User: The target is GTP-dependent dephospho-CoA kinase from Caldisphaera.

Target sequence: MKFVGLTLPENVRYDFSQPRGRVISGELKSYIESREWNFVICVGDVVTYYCLKANRKPDIIIIDGKTLRSKEGFSFDSNPIDYNLIKIKNPPGMLTYDNIDLLCNILKSKNKEKILIYVDGEEDLLALPTLSCAQDNSLVIYGIPNKGAALVNVNNYIRRELQNKILVLKPGIIETK

Starting minibinder: SLVDIIISIVVNGSTMEDAGTAYRLMKKASEEELEEILRYLKSLGSDNEFIKINMRIIEMLLQ

In silico complex, binder last:
């Protein structure tokens, strides 16, 4: 199977978003509830677990399920069952163009169905198309390894800065059997 | 035509969304169509990074 997309070095991932501070689990609920967001998008198993504690439920959840399956105390209640499931593959170290297209089409839709994207591969890179394609006043929450979670209020400035960073990445092909 | 649509997106586009759309359409194109697109884009002599990225994708698809 052939995957085509953008390759992202680890050092570039640290620079992609300048998050405003760090958030620990309890603070996610208060921030999510602080205003009426257009979209709320949660990327990562642990981030999603805490996002689901808010009264405003995320519109889009992106997880790989590995952390939740490996930790007995972490279980989704029936709330994730109300989500429409989409399964995708995203190879490690790559953000495939097919996955970019899928997410951007979802985020442009006015039909805000609750969607759970279950990722075979690396899910954290999928935060990038959410930042690039989400409408203004959308909240994107994603994990930063060993640091916590970034919270981003999407606007034209964020999209334009991200676009400039994407143009320096190189396309690649990954084949799997 | 599919050739004209892909060229328009590549020449006028700049976003991650444009890249995803272009790639989806390139997968539908024949080898002859991809070669035609690549010849046109090369003839522009552009320094535009979005055009250059998409030319590299077409080159990789033709391998």
């Amino acid at each position: 199977m052939k995957f085509v997309g953008l390759t992202l070095p680890e050092n570039v991932r640290y620079d992609f978003s300048q998050p405003r501070g760090r958030v620990i689990s309890g603070e996610l609920k208060s921030y999510i509830e602080s205003r009426e967001w257009n979209f709320v998008i949660c990327v990562g198993d642990v981030v999603t677990y805490y996002c689901l504690k808010a009264n405003r439920k995320p519109d889009i959840i992106i997880i790989d399920g590995k952390t939740l399956r490996s930790k007995e105390g972490f279980s989704f209640d029936s709330n994730p069952i109300d989500y429409n499931l989409i399964k995708i593959k995203n190879p490690p170290g790559m953000l495939t163009y097919d996955n970019i297209d899928l997410l951007c089409n979802i985020l442009k839709s006015k039909n805000k169905e609750k969607i759970l994207i279950y990722v075979d591969g690396e899910e954290d890179l999928l935060a990038l198309p959410t930042l690039s394609c989400a409408q203004d006043n959308s909240l994107v929450i994603y994990g930063i390894p060993n640091k916590g979670a970034a919270l981003v209020n999407v606007n034209n400035y964020i999209r334009r800065e991200l676009q400039n960073k994407i143009l320096v990445l190189k396309p690649g092909i990954i084949e799997t059997k | 035509s599919l050739v004209d649509i892909i060229i328009s997106i590549v020449v006028n586009g700049s976003t991650m969304e444009d890249a995803g759309t272009a790639y989806r359409l390139m997968k539908k194109a024949s080898e002859e169509e991809l070669e035609e697109i690549l010849r046109y884009l090369k003839s522009l002599g552009s320094d535009n990074e979005f055009i250059k990225i998409n030319m590299r994708i077409i080159e990789m698809l033709l391998q």

Expert: All structures and binding outcomes here are computed predictions, and none has been measured.

User: Is the E17D+Y23M variant expected to keep, gain or lose binding?

Expert: It is likely to lose a great deal. In the starting design, our template, binder E17 lies against target C104 and forms a salt bridge with K108, while binder Y23 rests on target V4 and Y97. The variant cannot be placed reliably. Shortening the acid or removing the aromatic ring could each be responsible.

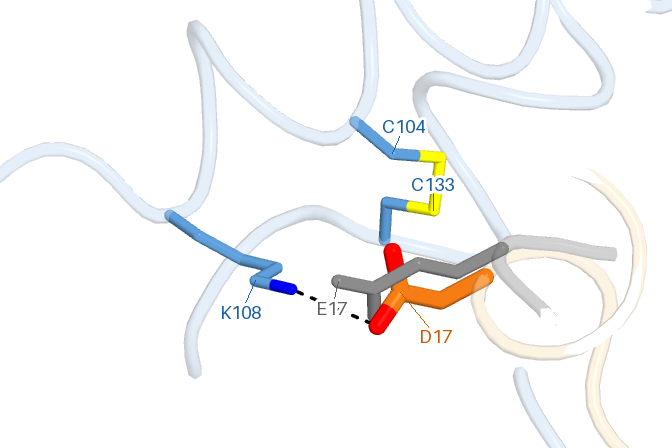
E17D near target C104, K108 and C133, with the old side chain gray, the new one orange and target residues blue. Dashes in these pictures mark polar contacts in a single prediction; some don't hold up in repeat predictions, and the text doesn't count them.

User: Does E17Y retain, exceed or fall short of the template's binding?

Expert: It is predicted to roughly retain it. The binder shifts, and Y17 meets target L167 instead of C104 and K108. Binder T15 also reaches L167, while binder M16 trades target L95, L128 and P129 for L6 and a backbone hydrogen bond to Y97. These gains may offset the lost salt bridge. The template stays.

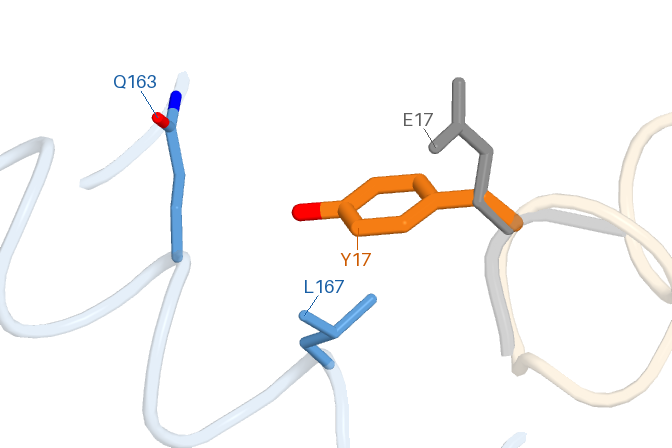
E17Y near target Q163 and L167, with the old binder laid onto the new pose.

User: Characterise the binding outcome of M16E+F50I.

Expert: Predicted binding is severely impaired. Binder M16 sits in a largely nonpolar pocket of target L95, I100, L128, P129, S132 and I166, whereas binder F50 only grazes target L167. No dependable binding mode emerges for the variant. Burying a charge in that pocket is the likelier cause, though the mutations are not separated.

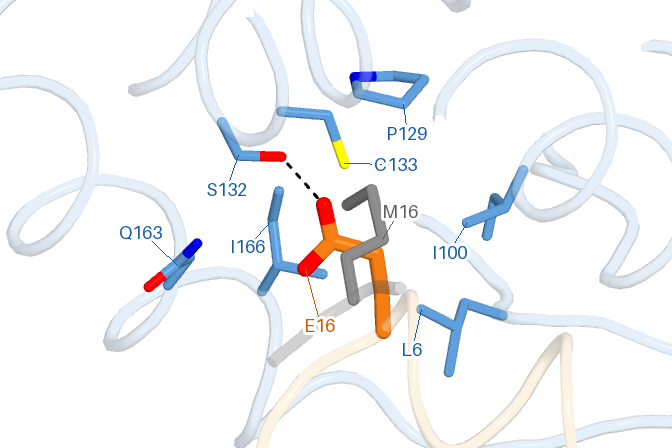
M16E among target L6, I100, P129, S132, C133, Q163 and I166.

User: Is S14N+G20Y enhancing, neutral or detrimental for affinity?

Expert: Detrimental, by prediction. Binder S14, in a loop, hydrogen-bonds to target Q163, and binder G20, in helix 2, just brushes target Y97 and D101. A tyrosine may not fit where glycine does, but the variant's placement is uncertain and either mutation could contribute.

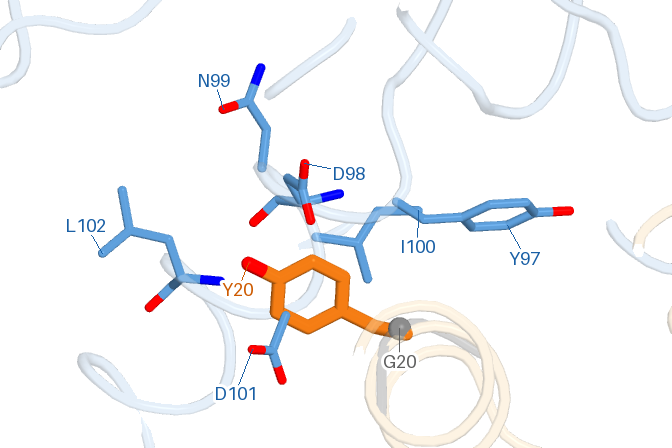
G20Y laid onto the template's pose, near target Y97, D98, N99, I100, D101 and L102.

User: Should M16E+Y23A keep, gain or lose binding?

Expert: It is likely to lose heavily. Binder M16 again gives way to a charge, and binder Y23 loses the ring that covers target V4 and Y97. The variant finds no convincing position, plausibly because these nonpolar anchors go together.

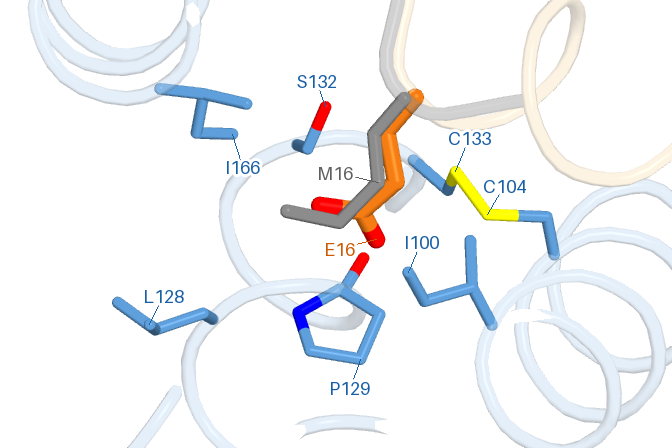
M16E laid onto the template's pose, among target I100, C104, L128, P129, S132, C133 and I166.

User: Does T21R match, exceed or fall short of the template?

Expert: It exceeds it in predicted binding and becomes the template. At this helix 2 position, threonine and arginine alike only skim target D101, while binder I57 gains contact with target V4. A positive charge near the acidic D101 may help even without a close contact.

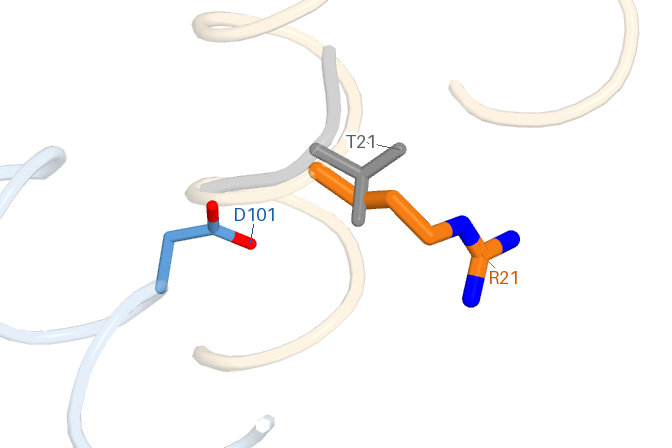
T21R beside target D101.

User: How would you characterise I53D+R56K?

Expert: Predicted binding is greatly improved, and both mutations enter the template. In binder helix 4, D53 keeps the contact I53 has with target P171, while K56 touches that proline more lightly than R56. Binder M60 picks up P171 and binder M16 settles against target S132, though binder I57 leaves target V4. An acid near target K170 may be favorable, but neither mutation can be credited alone.

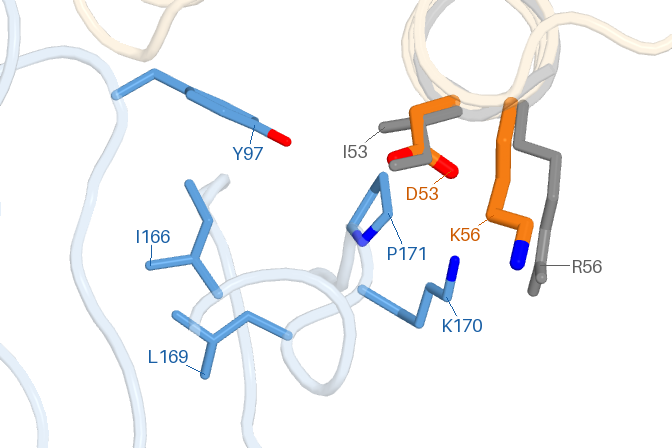
I53D+R56K near target Y97, I166, L169, K170 and P171.

User: Classify the effect of M60H on affinity.

Expert: It is computed to be detrimental. Binder M60, in helix 4, spans target P171, G172 and I173, but histidine reaches only I173. Added packing of binder E17 against target K108 and binder I57 against target V4 does not compensate. Flexible, nonpolar methionine probably follows this strand better.

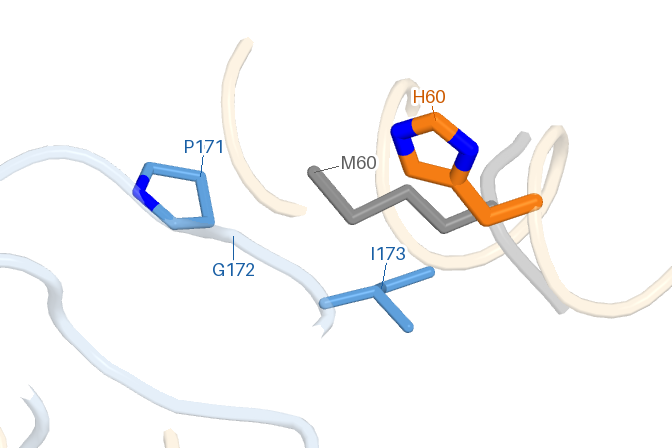
M60H beside target P171, G172 and I173.

User: Is R24V expected to keep, gain or lose binding?

Expert: It is likely to gain, and it is carried forward. Binder R24, in helix 2, lies against target D101 and forms a salt bridge with it. Valine keeps only the packing, and binder E17 adds packing against target K108. These contacts do not readily explain the gain.

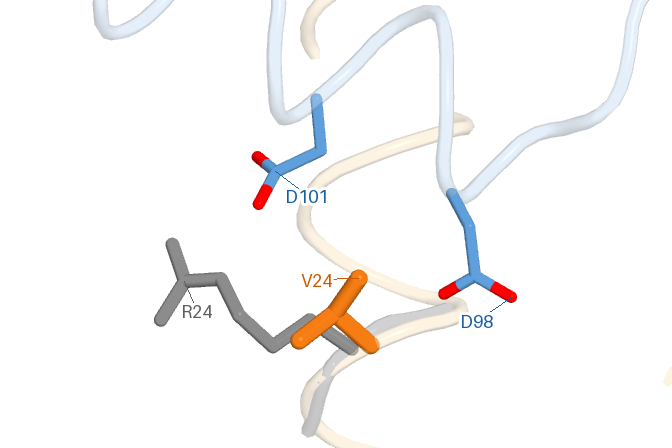
R24V near target D98 and D101.

User: Does K27R+I57R retain, exceed or fall short of the template's binding?

Expert: It is predicted to fall far short. Binder R27 preserves the salt bridge K27 makes with target D98. Binder R57 stays against target Y97 and adds a hydrogen bond, but leaves P171. Binder E49 and D53 lose the salt bridges they make with target K170 in this template, and binder M16 loses target S132. A long, charged residue at 57 may unsettle helix 4, although its effect is not isolated.

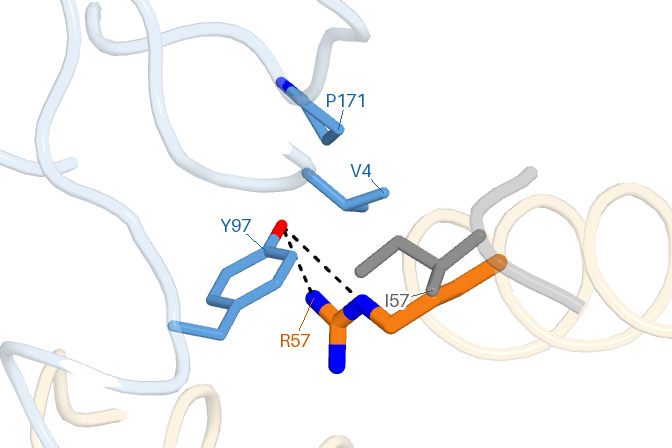
I57R near target V4, Y97 and P171.

User: What is the binding outcome of S8K+M16I?

Expert: Predicted binding is about unchanged, so the template stays. Binder position 8, in helix 1, makes no lasting contact with either side chain. Binder I16 keeps target I100, P129, S132 and I166, exchanging L95 and L128 for L6. The pocket appears to accept another nonpolar shape.

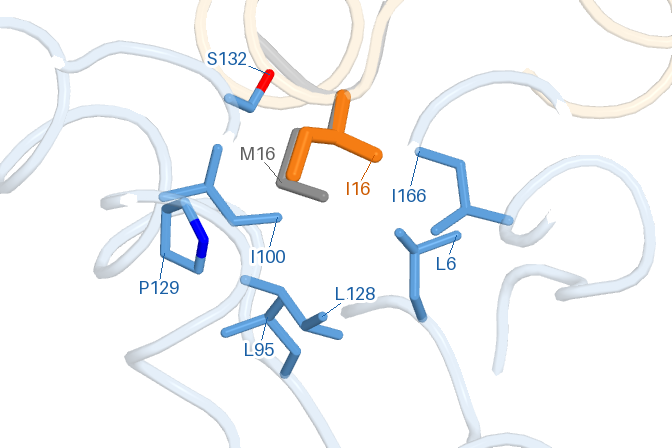
M16I among target L6, L95, I100, L128, P129, S132 and I166.

User: Is D53Y enhancing, neutral or detrimental?

Expert: Strongly detrimental to modelled affinity. Binder D53 touches target P171 and pairs with K170. Tyrosine spreads over target L6, L169, K170 and P171, but that salt bridge disappears, as does the one from binder E49. Charge pairing seems to matter more here than wider packing, consistent with I53D+R56K.

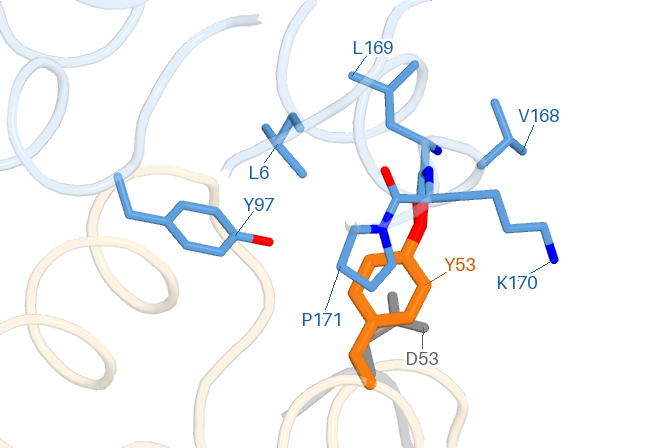
D53Y near target L6, Y97, V168, L169, K170 and P171.

User: Would Y23Q keep, gain or lose binding?

Expert: A large loss is likely. Glutamine replaces the binder ring lying against target V4 and Y97, and the complex can no longer be modelled with confidence. This mutation isolates position 23 and suggests that its broad aromatic surface matters, which also fits the variants containing Y23M and Y23A.

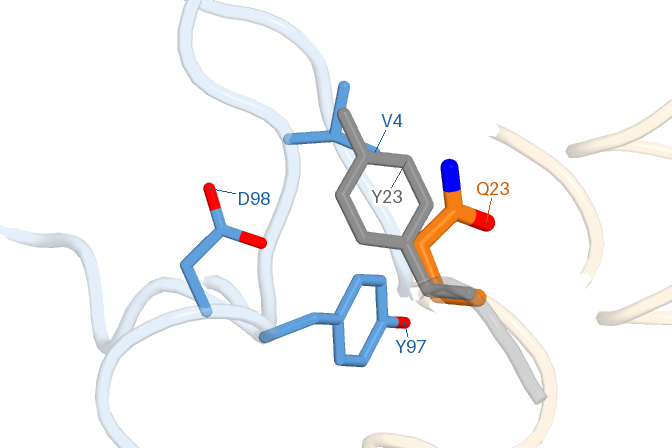
Y23Q near target V4, Y97 and D98.

User: Does R21K retain, exceed or fall short of the template's binding?

Expert: It is expected to more or less retain it. In this template, binder R21 forms a salt bridge with target D101, which lysine only grazes. A nearby positive charge may be enough. The template keeps R21.

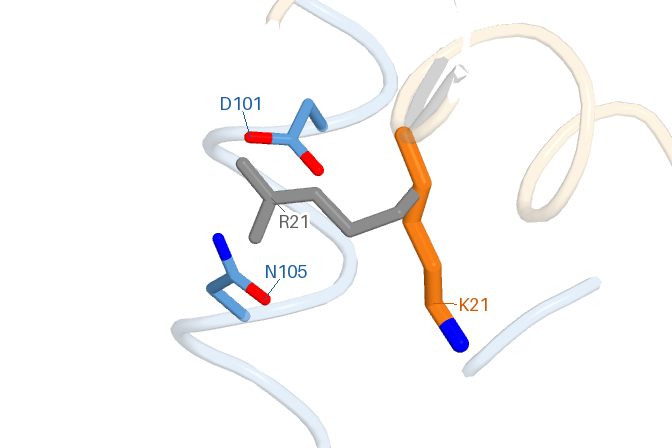
R21K near target D101 and N105.

User: Characterise the outcome of A19V+I57W.

Expert: Computed binding is impaired. Binder V19 keeps alanine's contact with target Y97 and adds L6. Binder W57 keeps target Y97 and P171, adds V4, G172 and I173, and hydrogen-bonds to Y97, while binder V24 reaches target D98. However, binder E17 leaves target C133, and binder E49 and D53 lose their bridges to target K170. The combined bulk may push those charged partners apart.

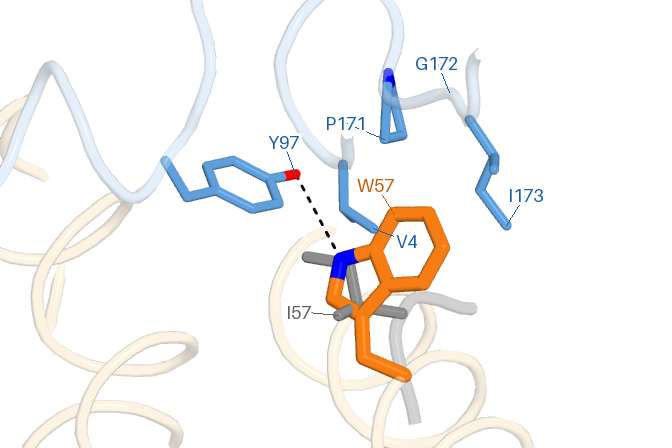
I57W among target V4, Y97, P171, G172 and I173.

User: How would you classify the effect of E17I+G20P on affinity?

Expert: It is predicted to be strongly detrimental. Binder I17 keeps target C133 but loses C104 and K108, including the salt bridge. Binder P20 presses against target Y97, I100 and D101, where glycine makes little contact, and binder I57 moves from target Y97 to V4. Proline may distort or crowd helix 2, but the loss cannot be assigned to it alone.

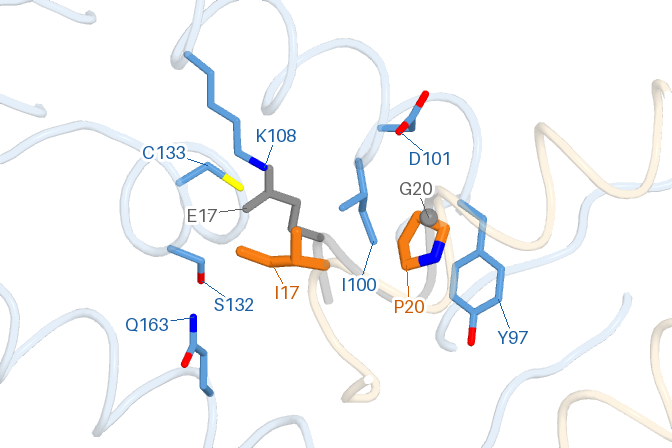
E17I+G20P near target Y97, I100, D101, K108, S132, C133 and Q163.

User: Which design ranks best overall, and what does this target want from a binder?

Expert: The best carries T21R+R24V+I53D+R56K. Its interface is confidently modelled, and it is predicted to bind far better than the start.

Final sequence: SLVDIIISIVVNGSTMEDAGRAYVLMKKASEEELEEILRYLKSLGSDNEFIKDNMKIIEMLLQ

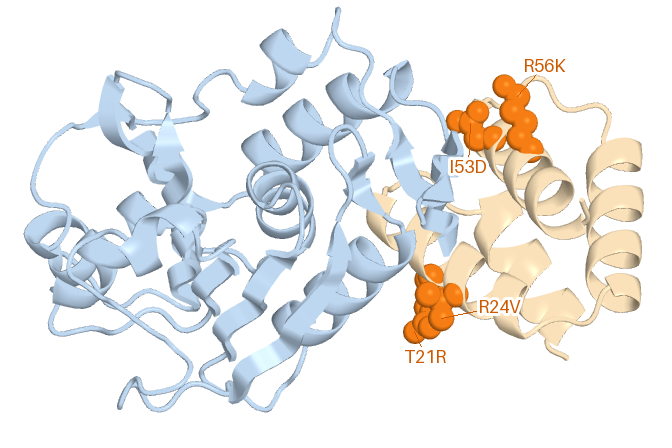
The final complex, with the target pale blue, the binder pale orange and side chains that differ from the start as orange spheres.

The predictions favor nonpolar anchors flanked by complementary charges. On binder helix 2, they favor methionine or isoleucine at 16 for the pocket around target I100, P129 and I166, and tyrosine at 23 against target V4 and Y97. Near target D101, arginine or lysine suits binder position 21, and valine outranks arginine at 24. Binder K27 pairs with target D98 and binder E17 with target K108, though tyrosine is tolerated at 17.

On binder helix 4, they favor aspartate at 53, joining E49 in pairing with target K170. Moderately sized nonpolar side chains complete the surface, with binder I57 on target Y97 and P171, and binder M60 on target G172 and I173.

The predictions argue against glutamine at binder position 23, tyrosine at 53 and histidine at 60. Less certainly, since these come in paired mutations, they disfavor a charge at 16, tyrosine or proline at 20, and arginine or tryptophan at 57. Extra packing appears a poor trade when it costs the salt bridges to target K170.